# Antibody Fv variants against a DUF4406 domain-containing protein

Target, a DUF4406 domain-containing protein (residues unprefixed): MKGTIAYIAGPITGRLETYEQEFAAAAAHLKGLGAVVLNPAMLPIGLKSHQSYMNICLPMLREAEAIVMLPGWQDSKGAQMELDEARRIGMPVWHFIHHPPHGAAPTLEVMHHGQ

Starting Fv (heavy chain H:, light chain L:, each numbered sequentially): VH: EVQLVQSGAEVKKPGASVKVSCKASGYSIRRYYMYWVRQAPGQGLEWIGEINTRAGGSNFNEKFKSRATLTVDTSTSTAYLELSSLRSEDTAVYYCARDDWFDYWGQGTLVTVSS VL: DIQMTQSPSSLSASVGDRVTITCKASQNIGSVVAWFQQKPGKAPKGLIYSASTLRSGVPSRFSGSGSGTDFTLTISSLQPEDFATYYCQQAYNDPYTFGQGTKVEIK

Computed backbone of the complex, before any changes:
């Protein structure tokens, strides 16, 4: 990840009150690996609609070199739209894996097509 | 159990307004966007608009933008659709639905507009 | 606006039949499609989201497939409770639009 521009994708809908913390933790981890992080959770809470966020976030994703999928992304429409776009433009796709045993650092694993 | 319970049927004259309520239970209303959809008798489904239930911003199908207002009262866990300048073609069942994937629907509110 | 065109508009089928309903989007929408079942006098019920993901509690005889512009809902063995109207919906761009519906009737 050193020097890679990484975009974080994950659930925001269903977590409108708390998603910032999950994205911030992932961003901190990726920065620790040397990535330049594009974090969509930094956008203001007060945008009018899901469409408004996507109208900003899809262009932001297109500036990245890799997309990183957070746990729970499978149920998120926004994350699915971002994954669809990443695959359309041939962007490497990773998924962020938490290891619940104590002391284990999160890991990044390559996400193969169809996962 | 997630439930969306809507207000009762309404009969209105052309030019009047109607306000339909949608009370959410079984989850925090601030966690998910709320969507409004209508269905005229014997017809298909038509999206009216959405509200960001945390921030209060709304987005509308252009067809309704000048006449529709969406609000949320988080203290009563209730979302509202108000539609003004009613016409006979506004006769329909009005539904609220939760989330970007419309995973839960209210039971519907019949609004009849007749002279 | 993205138009969703369903085919057929209606069909007659017997219990046990395999039923296939198609939906075509007027532009590429990736996998951002949902399918709904509606019975008379009832609200729509979600069956499938993200083109192919079956909602919890929906029988496994329902399946969805497709990406881009062409999407399919399949009922592998039609049951008496499956006689209803089915709608596809694109959730990609506002206004979020529904197909015109497919009525599945008893033969």
């Amino acid at each position: 990840m050193k020097g890679t521009i990484a975009y974080i994708a994950g659930p925001i809908t269903g977590r409108l009150e708390t998603y910032e913390q999950e994205f911030a933790a992932a961003a901190a981890h990726l920065k620790g690996l040397g990535a330049v992080v594009l974090n969509p959770a930094m956008l203001p809470i007060g945008l009018k609609s899901h469409q408004s966020y996507m109208n900003i976030c899809l262009p932001m994703l297109r500036e990245a070199e890799a997309i990183v999928m957070l746990p729970g992304w499978q149920d998120s429409k926004g994350a699915q739209m971002e994954l669809d776009e990443a695959r359309r433009i041939g962007m490497p796709v990773w998924h962020f894996i938490h290891h619940p045993p104590h002391g284990a650092a999160p890991t990044l694993e390559v996400m193969h097509h169809g996962q | 159990e997630v439930q969306l319970v809507q207000s009762g049927a309404e009969v209105k004259k052309p030019g009047a307004s109607v306000k339909v309520s949608c009370k959410a239970s079984g989850y925090s209303i601030r966690r998910y966007y709320m969507y409004w959809v209508r269905q005229a008798p014997g017809q298909g489904l038509e999206w009216i608009g959405e509200i960001n239930t945390r921030a209060g911003g709304s987005n509308f199908n252009e067809k309704f933008k000048s006449r529709a207002t969406l609000t949320v009262d988080t203290s009563t866990s209730t979302a509202y659709l108000e539609l003004s300048s009613l016409r006979s073609e506004d006769t329909a069942v009005y539904y609220c639905a939760r989330d970007d994937w419309f995973d839960y629907w209210g039971q519907g509110t019949l609004v009849t507009v007749s002279s | 606006d993205i138009q969703m065109t369903q085919s057929p508009s209606s069909l007659s089928a017997s219990v046990g039949d395999r039923v296939t309903i198609t939906c075509k989007a007027s532009q590429n929408i990736g996998s951002v499609v949902a399918w709904f079942q509606q019975k008379p006098g009832k609200a729509p019920k979600g069956l499938i989201y993200s083109a192919s993901t079956l909602r919890s509690g929906v029988p496994s005889r329902f399946s969805g497939s497709g990406s881009g512009t062409d999407f399919t809902l399949t009922i592998s063995s039609l049951q008496p409770e499956d006689f209803a109207t089915y709608y596809c919906q694109q959730a990609y761009n506002d206004p979020y639009t529904f197909g015109q519906g497919t009525k599945v009737e008893i033969k």

All structures and binding effects described here are computed, and none is measured.

## Step 1. H:R31S + L:T53R

H:R31 packs against G14 and hydrogen-bonds to its backbone, while L:T53 has no stable contact. The variant's predicted affinity rises above that of the starting design, making it the reference. H:S31 forms backbone hydrogen bonds with G14 and R15, and L:R53 reaches Q74. Either added contact could account for the gain.

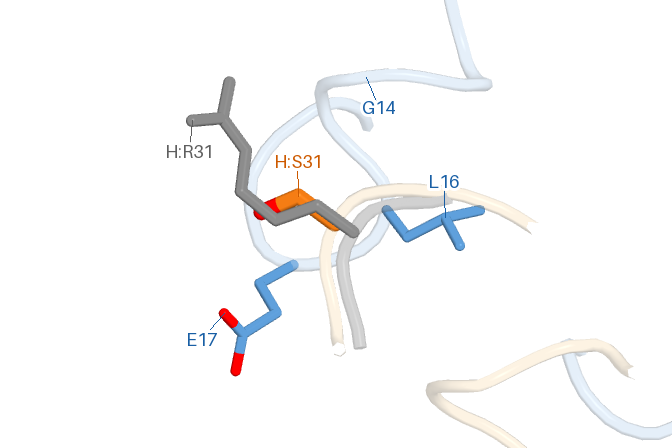
H:R31S near G14, L16 and E17, with the old side chain gray, the new one orange and target residues blue. Each close-up shows one of several predicted models, with close polar atoms joined by dashes; the description keeps to bonds found in a majority of the models.

## Step 2. H:R30K + H:R54F + L:A91R

H:R30 and H:R54 form salt bridges with E17 and E20, respectively, and L:A91 contacts K77. With these changes, predicted engagement is far worse than in the reference. No reliable binding arrangement emerges, although an arginine beside the positively charged K77 is a plausible liability.

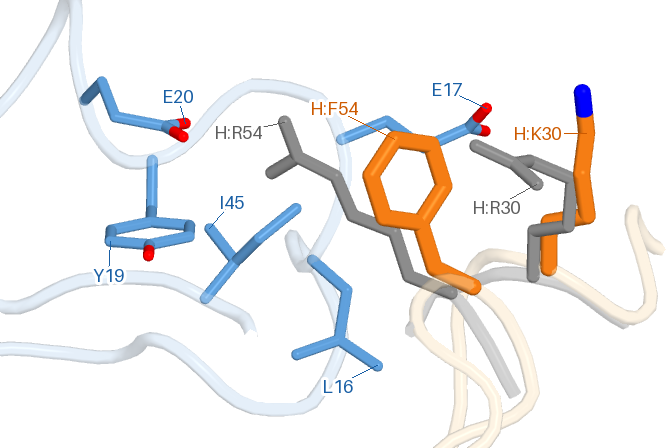
H:R54F + H:R30K, overlaid on the earlier pose, with L16, E17, Y19, E20 and I45.

## Step 3. H:S58G + L:Y49W

H:S58 grazes K48, and framework residue L:Y49 hydrogen-bonds to D75. The modeled complex suggests that the pair loosens binding. L:W49 rests against Q74 and D75 without that bond, and H:W101 loses its bond to the D75 backbone. Extra aromatic surface may be a poor substitute for these polar contacts.

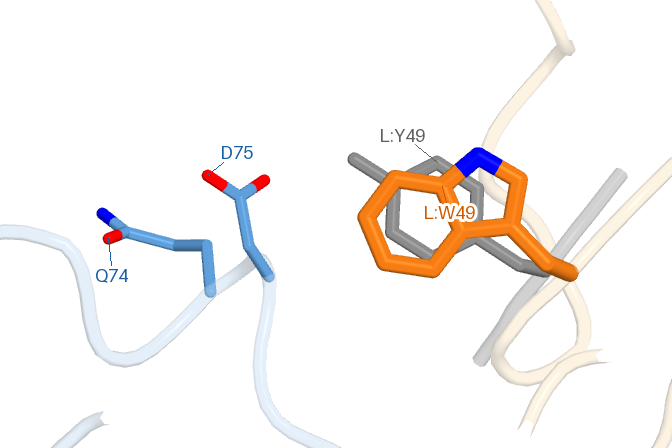
L:Y49W with Q74 and D75.

## Step 4. H:S58E + H:D99L

H:S58 and H:D99 make only marginal contact with K48 and T13, respectively. Predicted affinity sinks far below the reference. The Fv docks differently, with H:E58 off the target and H:L99 near target H98. A polar residue at H:99 may help maintain the shape of CDR-H3.

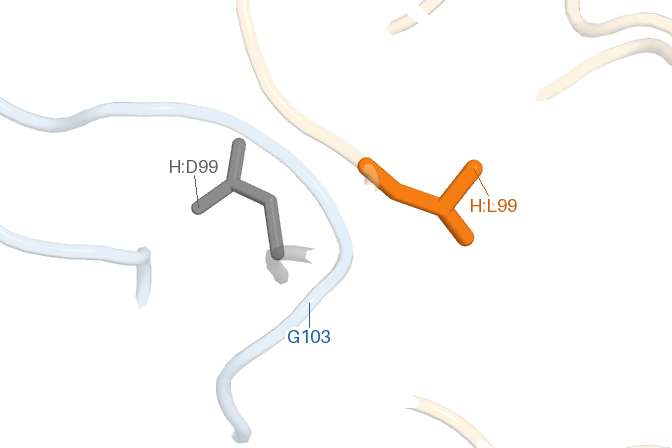
H:D99L with G103, the old binder overlaid on the new pose.

## Step 5. H:R30I + H:R54S + H:N59Y

H:R30 pairs with E17, H:R54 pairs with E20 while covering L16 and I45, and H:N59 meets S49. With these changes, the target is predicted to be engaged less well. H:Y59 retains S49, but both salt bridges disappear and H:S54 reaches only L16, losses that probably contribute.

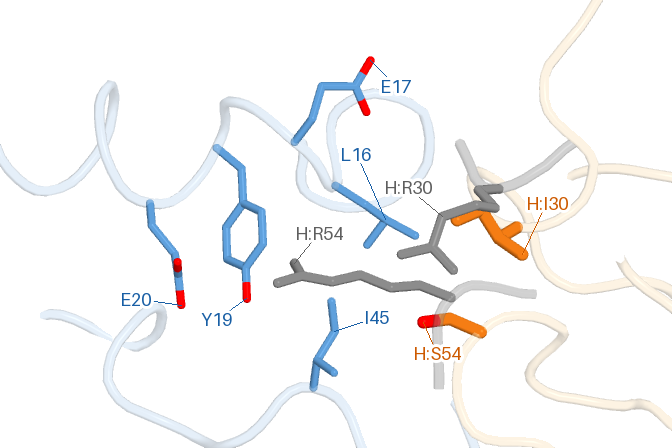
H:R54S + H:R30I with L16, E17, Y19, E20 and I45.

## Step 6. H:N59T + H:D100I

H:N59 touches S49, while H:D100 in CDR-H3 hydrogen-bonds to T13 and lies against K77. The model suggests looser binding than in the reference. H:T59 preserves its contact, but H:I100 only brushes T13 and D75. Isoleucine offers neither a side-chain hydrogen bond nor a charge complementary to K77, which may explain the decline.

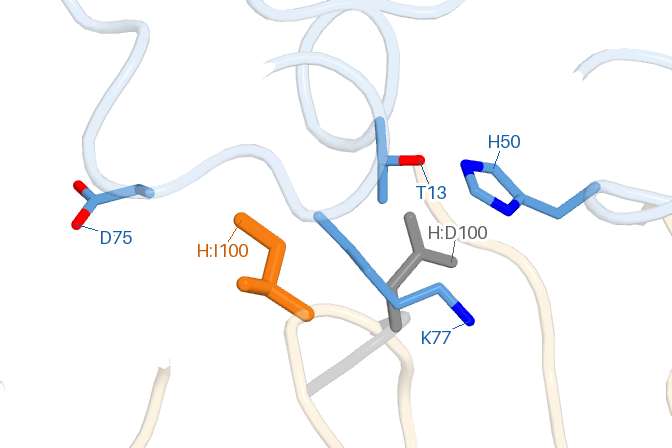
H:D100I with T13, H50, D75 and K77.

## Step 7. H:W101Q + L:A91Q

Both original residues contact K77, and H:W101 also bonds to the D75 backbone. Predicted affinity stays about level with the reference, which is retained. H:Q101 still packs against K77, and L:Q91 keeps a backbone bond to it. These remaining contacts may suffice, or the changes may offset each other.

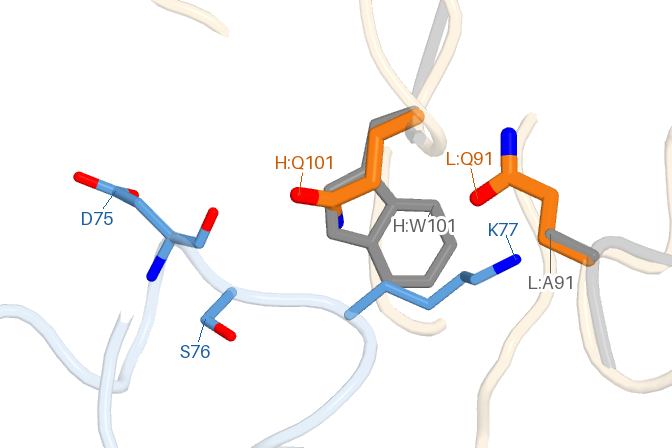
H:W101Q + L:A91Q with D75, S76 and K77.

## Step 8. H:S31G + H:A55L + H:D100S

H:S31 bonds to the G14 and R15 backbones, H:A55 skirts I45 and G46, and H:D100 contacts T13 and K77. With all three changed, modeled engagement worsens. H:L55 gains packing against I45, but H:G31 loses the G14 bond and H:S100 loses both partners, which apparently outweighs the gain.

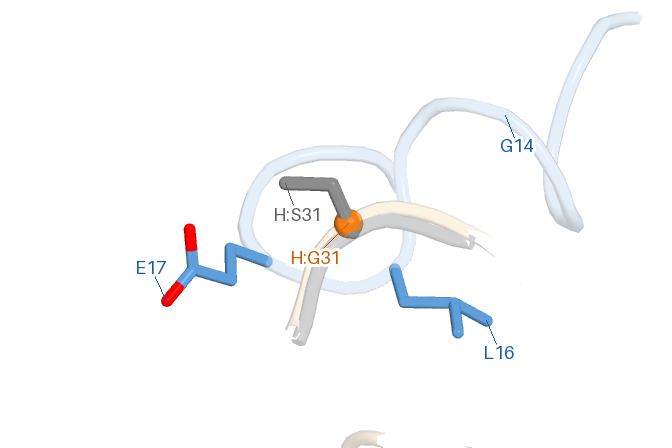
H:S31G with G14, L16 and E17.

## Step 9. H:Y33W + L:A91G

H:Y33 in CDR-H1 lies against L16, S49 and H50, and L:A91 in CDR-L3 against K77. The modeled complex suggests that the pair tightens binding, and both changes enter the reference. H:W33 additionally reaches T13 and Y53, while L:G91 keeps only the backbone bond to K77. The larger indole plausibly fills this site better, although its effect is not isolated.

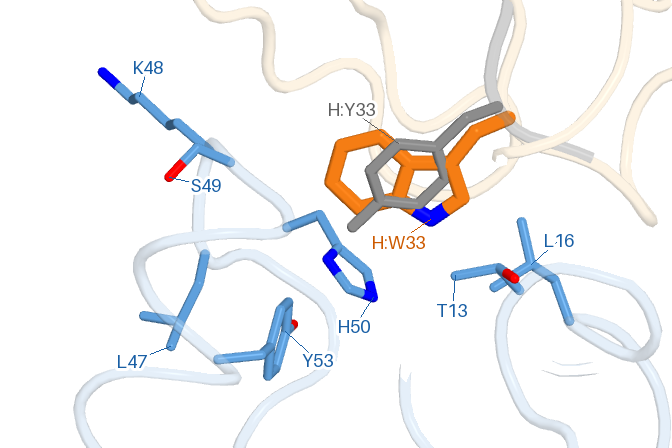
H:Y33W with T13, L16, S49, H50, Y53 and neighboring residues.

## Step 10. H:S28T + H:D99N + L:V33F

H:S28 hydrogen-bonds to E17, H:D99 lightly touches T13, G14 and D75, and L:V33 has no persistent contact. Affinity is expected to stay about level, and the reference stands. H:N99 gains a bond to T13 as H:T28 loses the one to E17, possibly an even exchange. L:F33 remains off the interface.

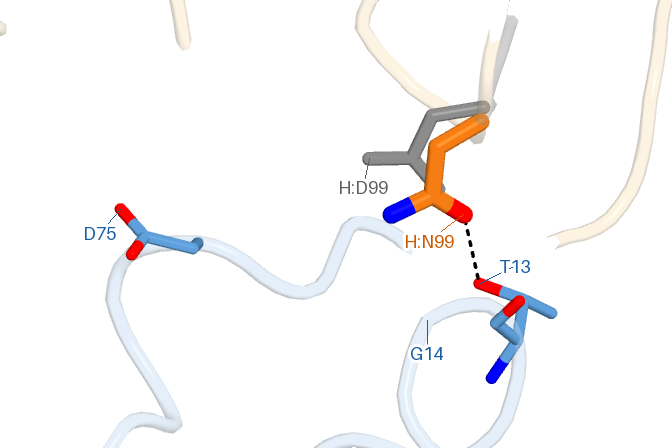
H:D99N with T13, G14 and D75.

## Step 11. H:E50L + H:S58G + L:S50Y

H:E50 contacts S49, H:S58 grazes K48, and L:S50 contacts Q80. With these changes in place, predicted engagement is far worse. L:Y50 bonds to Q80 and D84, but CDR-H2 loses packing against S49 and I45. The leucine may suit this polar patch poorly, or the bulky tyrosine may displace the Fv.

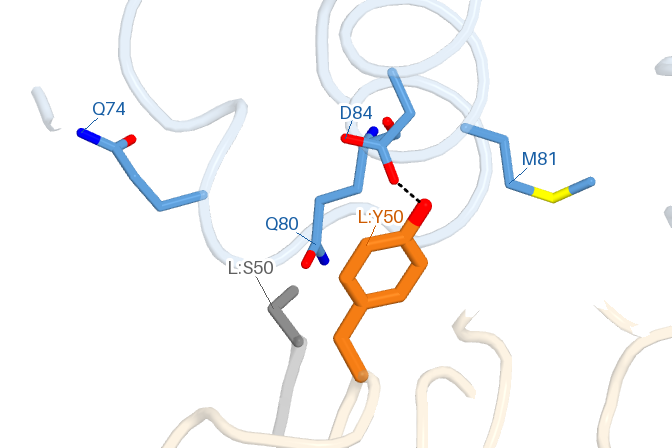
L:S50Y with Q74, Q80, M81 and D84.

## Step 12. H:G57A + H:D99N + L:S50G

H:G57 scarcely reaches K48, H:D99 borders T13, G14 and D75, and L:S50 rests on Q80. The model suggests tighter binding, and this variant becomes the reference. The added methyl group lets H:A57 pack against K48, while H:N99 and L:G50 make only light contacts. H:W33 and H:E50 gain bonds to the T13 and H50 backbones, respectively, so the heavy chain may seat better.

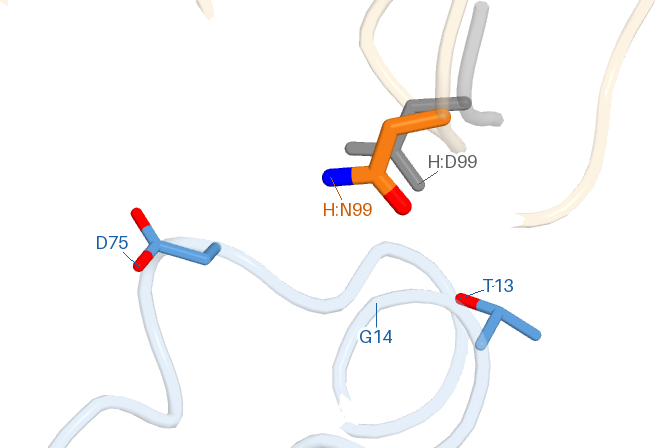
H:D99N beside T13, G14 and D75.

## Step 13. H:R54L + L:N93F

H:R54 contacts L16, I45 and E20, and L:N93 hydrogen-bonds to Q51. Predicted affinity remains about level, and neither change is kept. Both positions lose their polar bonds, but H:L54 still covers L16 and I45. Aliphatic packing may therefore matter more here than the salt bridge.

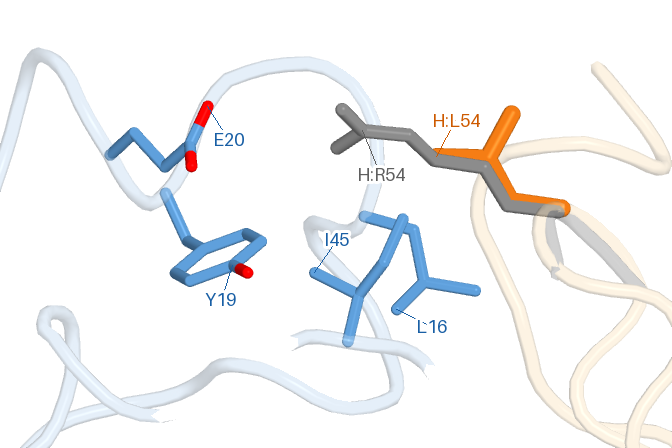
H:R54L with L16, Y19, E20 and I45.

## Step 14. H:W33Y + H:N99D + L:R53T

These changes restore three starting residues. H:W33 spans T13, L16, S49 and H50, H:N99 is peripheral, and L:R53 contacts W73, Q74 and Q80. With the reversions, computed engagement is worse. H:Y33 retains only L16 and L:T53 loses stable contact, consistent with a benefit from the reach of the larger side chains.

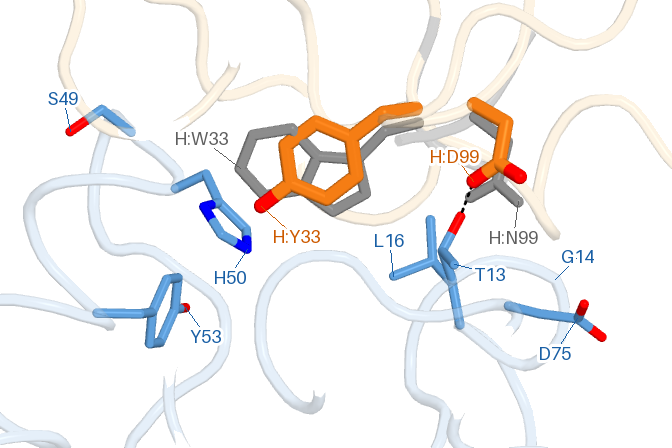
H:W33Y + H:N99D with T13, G14, L16, S49, H50, Y53 and D75.

## Step 15. H:R54N + L:I29R + L:Y92F

H:R54 engages L16, I45 and E20, L:I29 grazes D84, and L:Y92 lies against M81. The modeled complex suggests much looser binding. H:N54 keeps only L16, L:R29 finds no partner, and L:F92 retains M81. CDR-L3 also loses two bonds to Q51, so the penalty may arise in both chains.

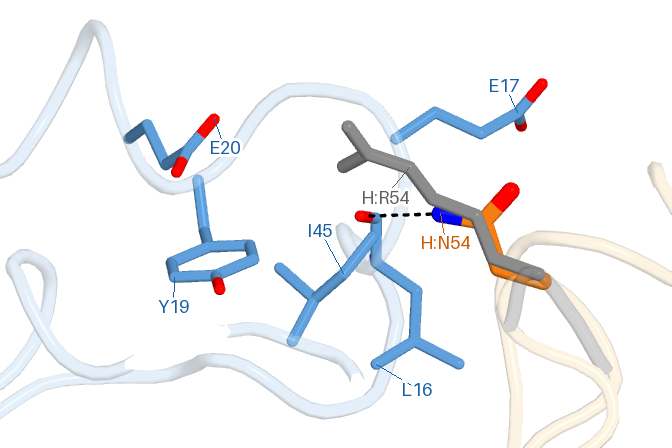
H:R54N with L16, E17, Y19, E20 and I45.

## Step 16. H:D100Y + L:S31K

H:D100 bonds to T13 and the K77 backbone, while L:S31 touches Q80 and bonds to D84. Predicted affinity falls far below the reference. H:Y100 packs broadly but lacks the T13 bond, and L:K31 hardly meets D84 despite its opposite charge. Both sites appear to prefer short hydrogen-bonding side chains.

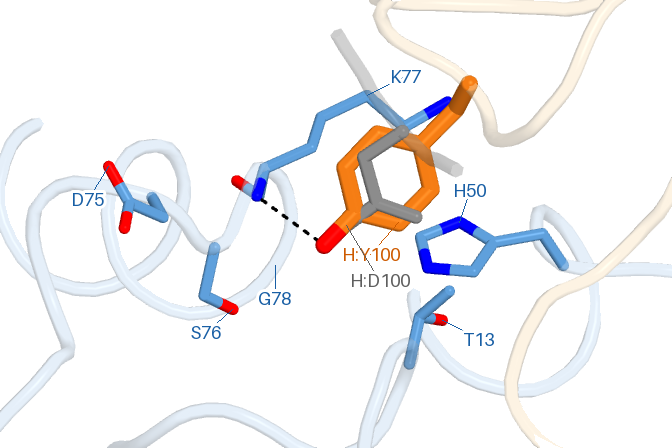
H:D100Y with T13, H50, D75, S76, K77 and G78.

## Step 17. H:Y32R + L:V32F

H:Y32 rests on G14, and L:V32 on K77 and M81. With both replaced, the target is predicted to be engaged less well. These contacts persist and L:F32 adds Q80, so local packing does not explain the result. Heavy-chain hydrogen bonds lost at E17 and H50 may contribute.

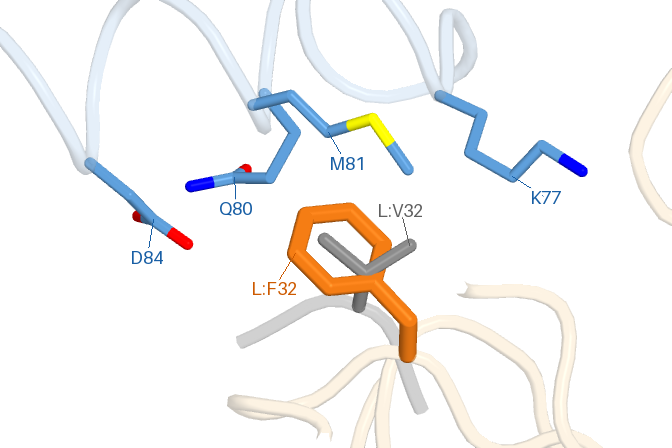
L:V32F with K77, Q80, M81 and D84.

## Step 18. H:D100N + L:R53Y + L:G91A

H:D100 holds T13 and K77, L:R53 spans W73, Q74 and Q80, and the L:G91 backbone bonds to K77. The model suggests that this combination loosens binding greatly. L:A91 keeps its bond, but H:N100 and L:Y53 make only glancing contacts. The aspartate's charge, the arginine's hydrogen bonds or both probably matter.

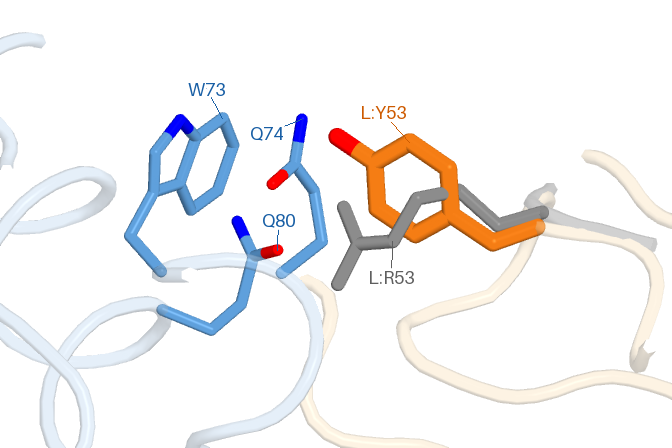
L:R53Y with W73, Q74 and Q80.

## Final design and target preferences

The best design is the step 12 reference, predicted to bind far better than the start. It carries H:R31S + H:Y33W + H:G57A + H:D99N + L:S50G + L:T53R + L:A91G.

Final sequence: VH: EVQLVQSGAEVKKPGASVKVSCKASGYSIRSYWMYWVRQAPGQGLEWIGEINTRAGASNFNEKFKSRATLTVDTSTSTAYLELSSLRSEDTAVYYCARNDWFDYWGQGTLVTVSS VL: DIQMTQSPSSLSASVGDRVTITCKASQNIGSVVAWFQQKPGKAPKGLIYGASRLRSGVPSRFSGSGSGTDFTLTISSLQPEDFATYYCQQGYNDPYTFGQGTKVEIK

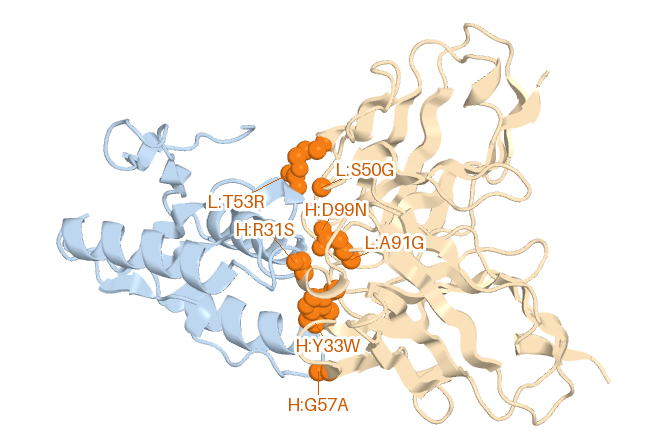
The final complex, with the target pale blue, the binder pale orange and side chains that differ from the start as orange spheres.

Because every step combines changes, preferences at single positions are inferred. The predictions most consistently favor aspartate at H:100, between T13 and K77, since variants with isoleucine, serine, tyrosine or asparagine all fare worse. They also favor tryptophan at H:33 across T13, L16, S49 and H50, and arginine at L:53 against W73, Q74 and Q80. H:54 appears to need an aliphatic stretch covering both L16 and I45, as arginine or leucine provides.

Around these positions, the predictions favor keeping H:R30 for E17, H:E50 for the H50 backbone, and serines at H:31 and L:31 for hydrogen bonds to the R15–E17 loop and D84, respectively. They disfavor combinations that put leucine at H:50 or H:99, arginine at L:91, or larger aromatic residues at L:32, L:49 or L:50. Added bulk tends to lower predicted affinity when it comes with the loss of established polar contacts.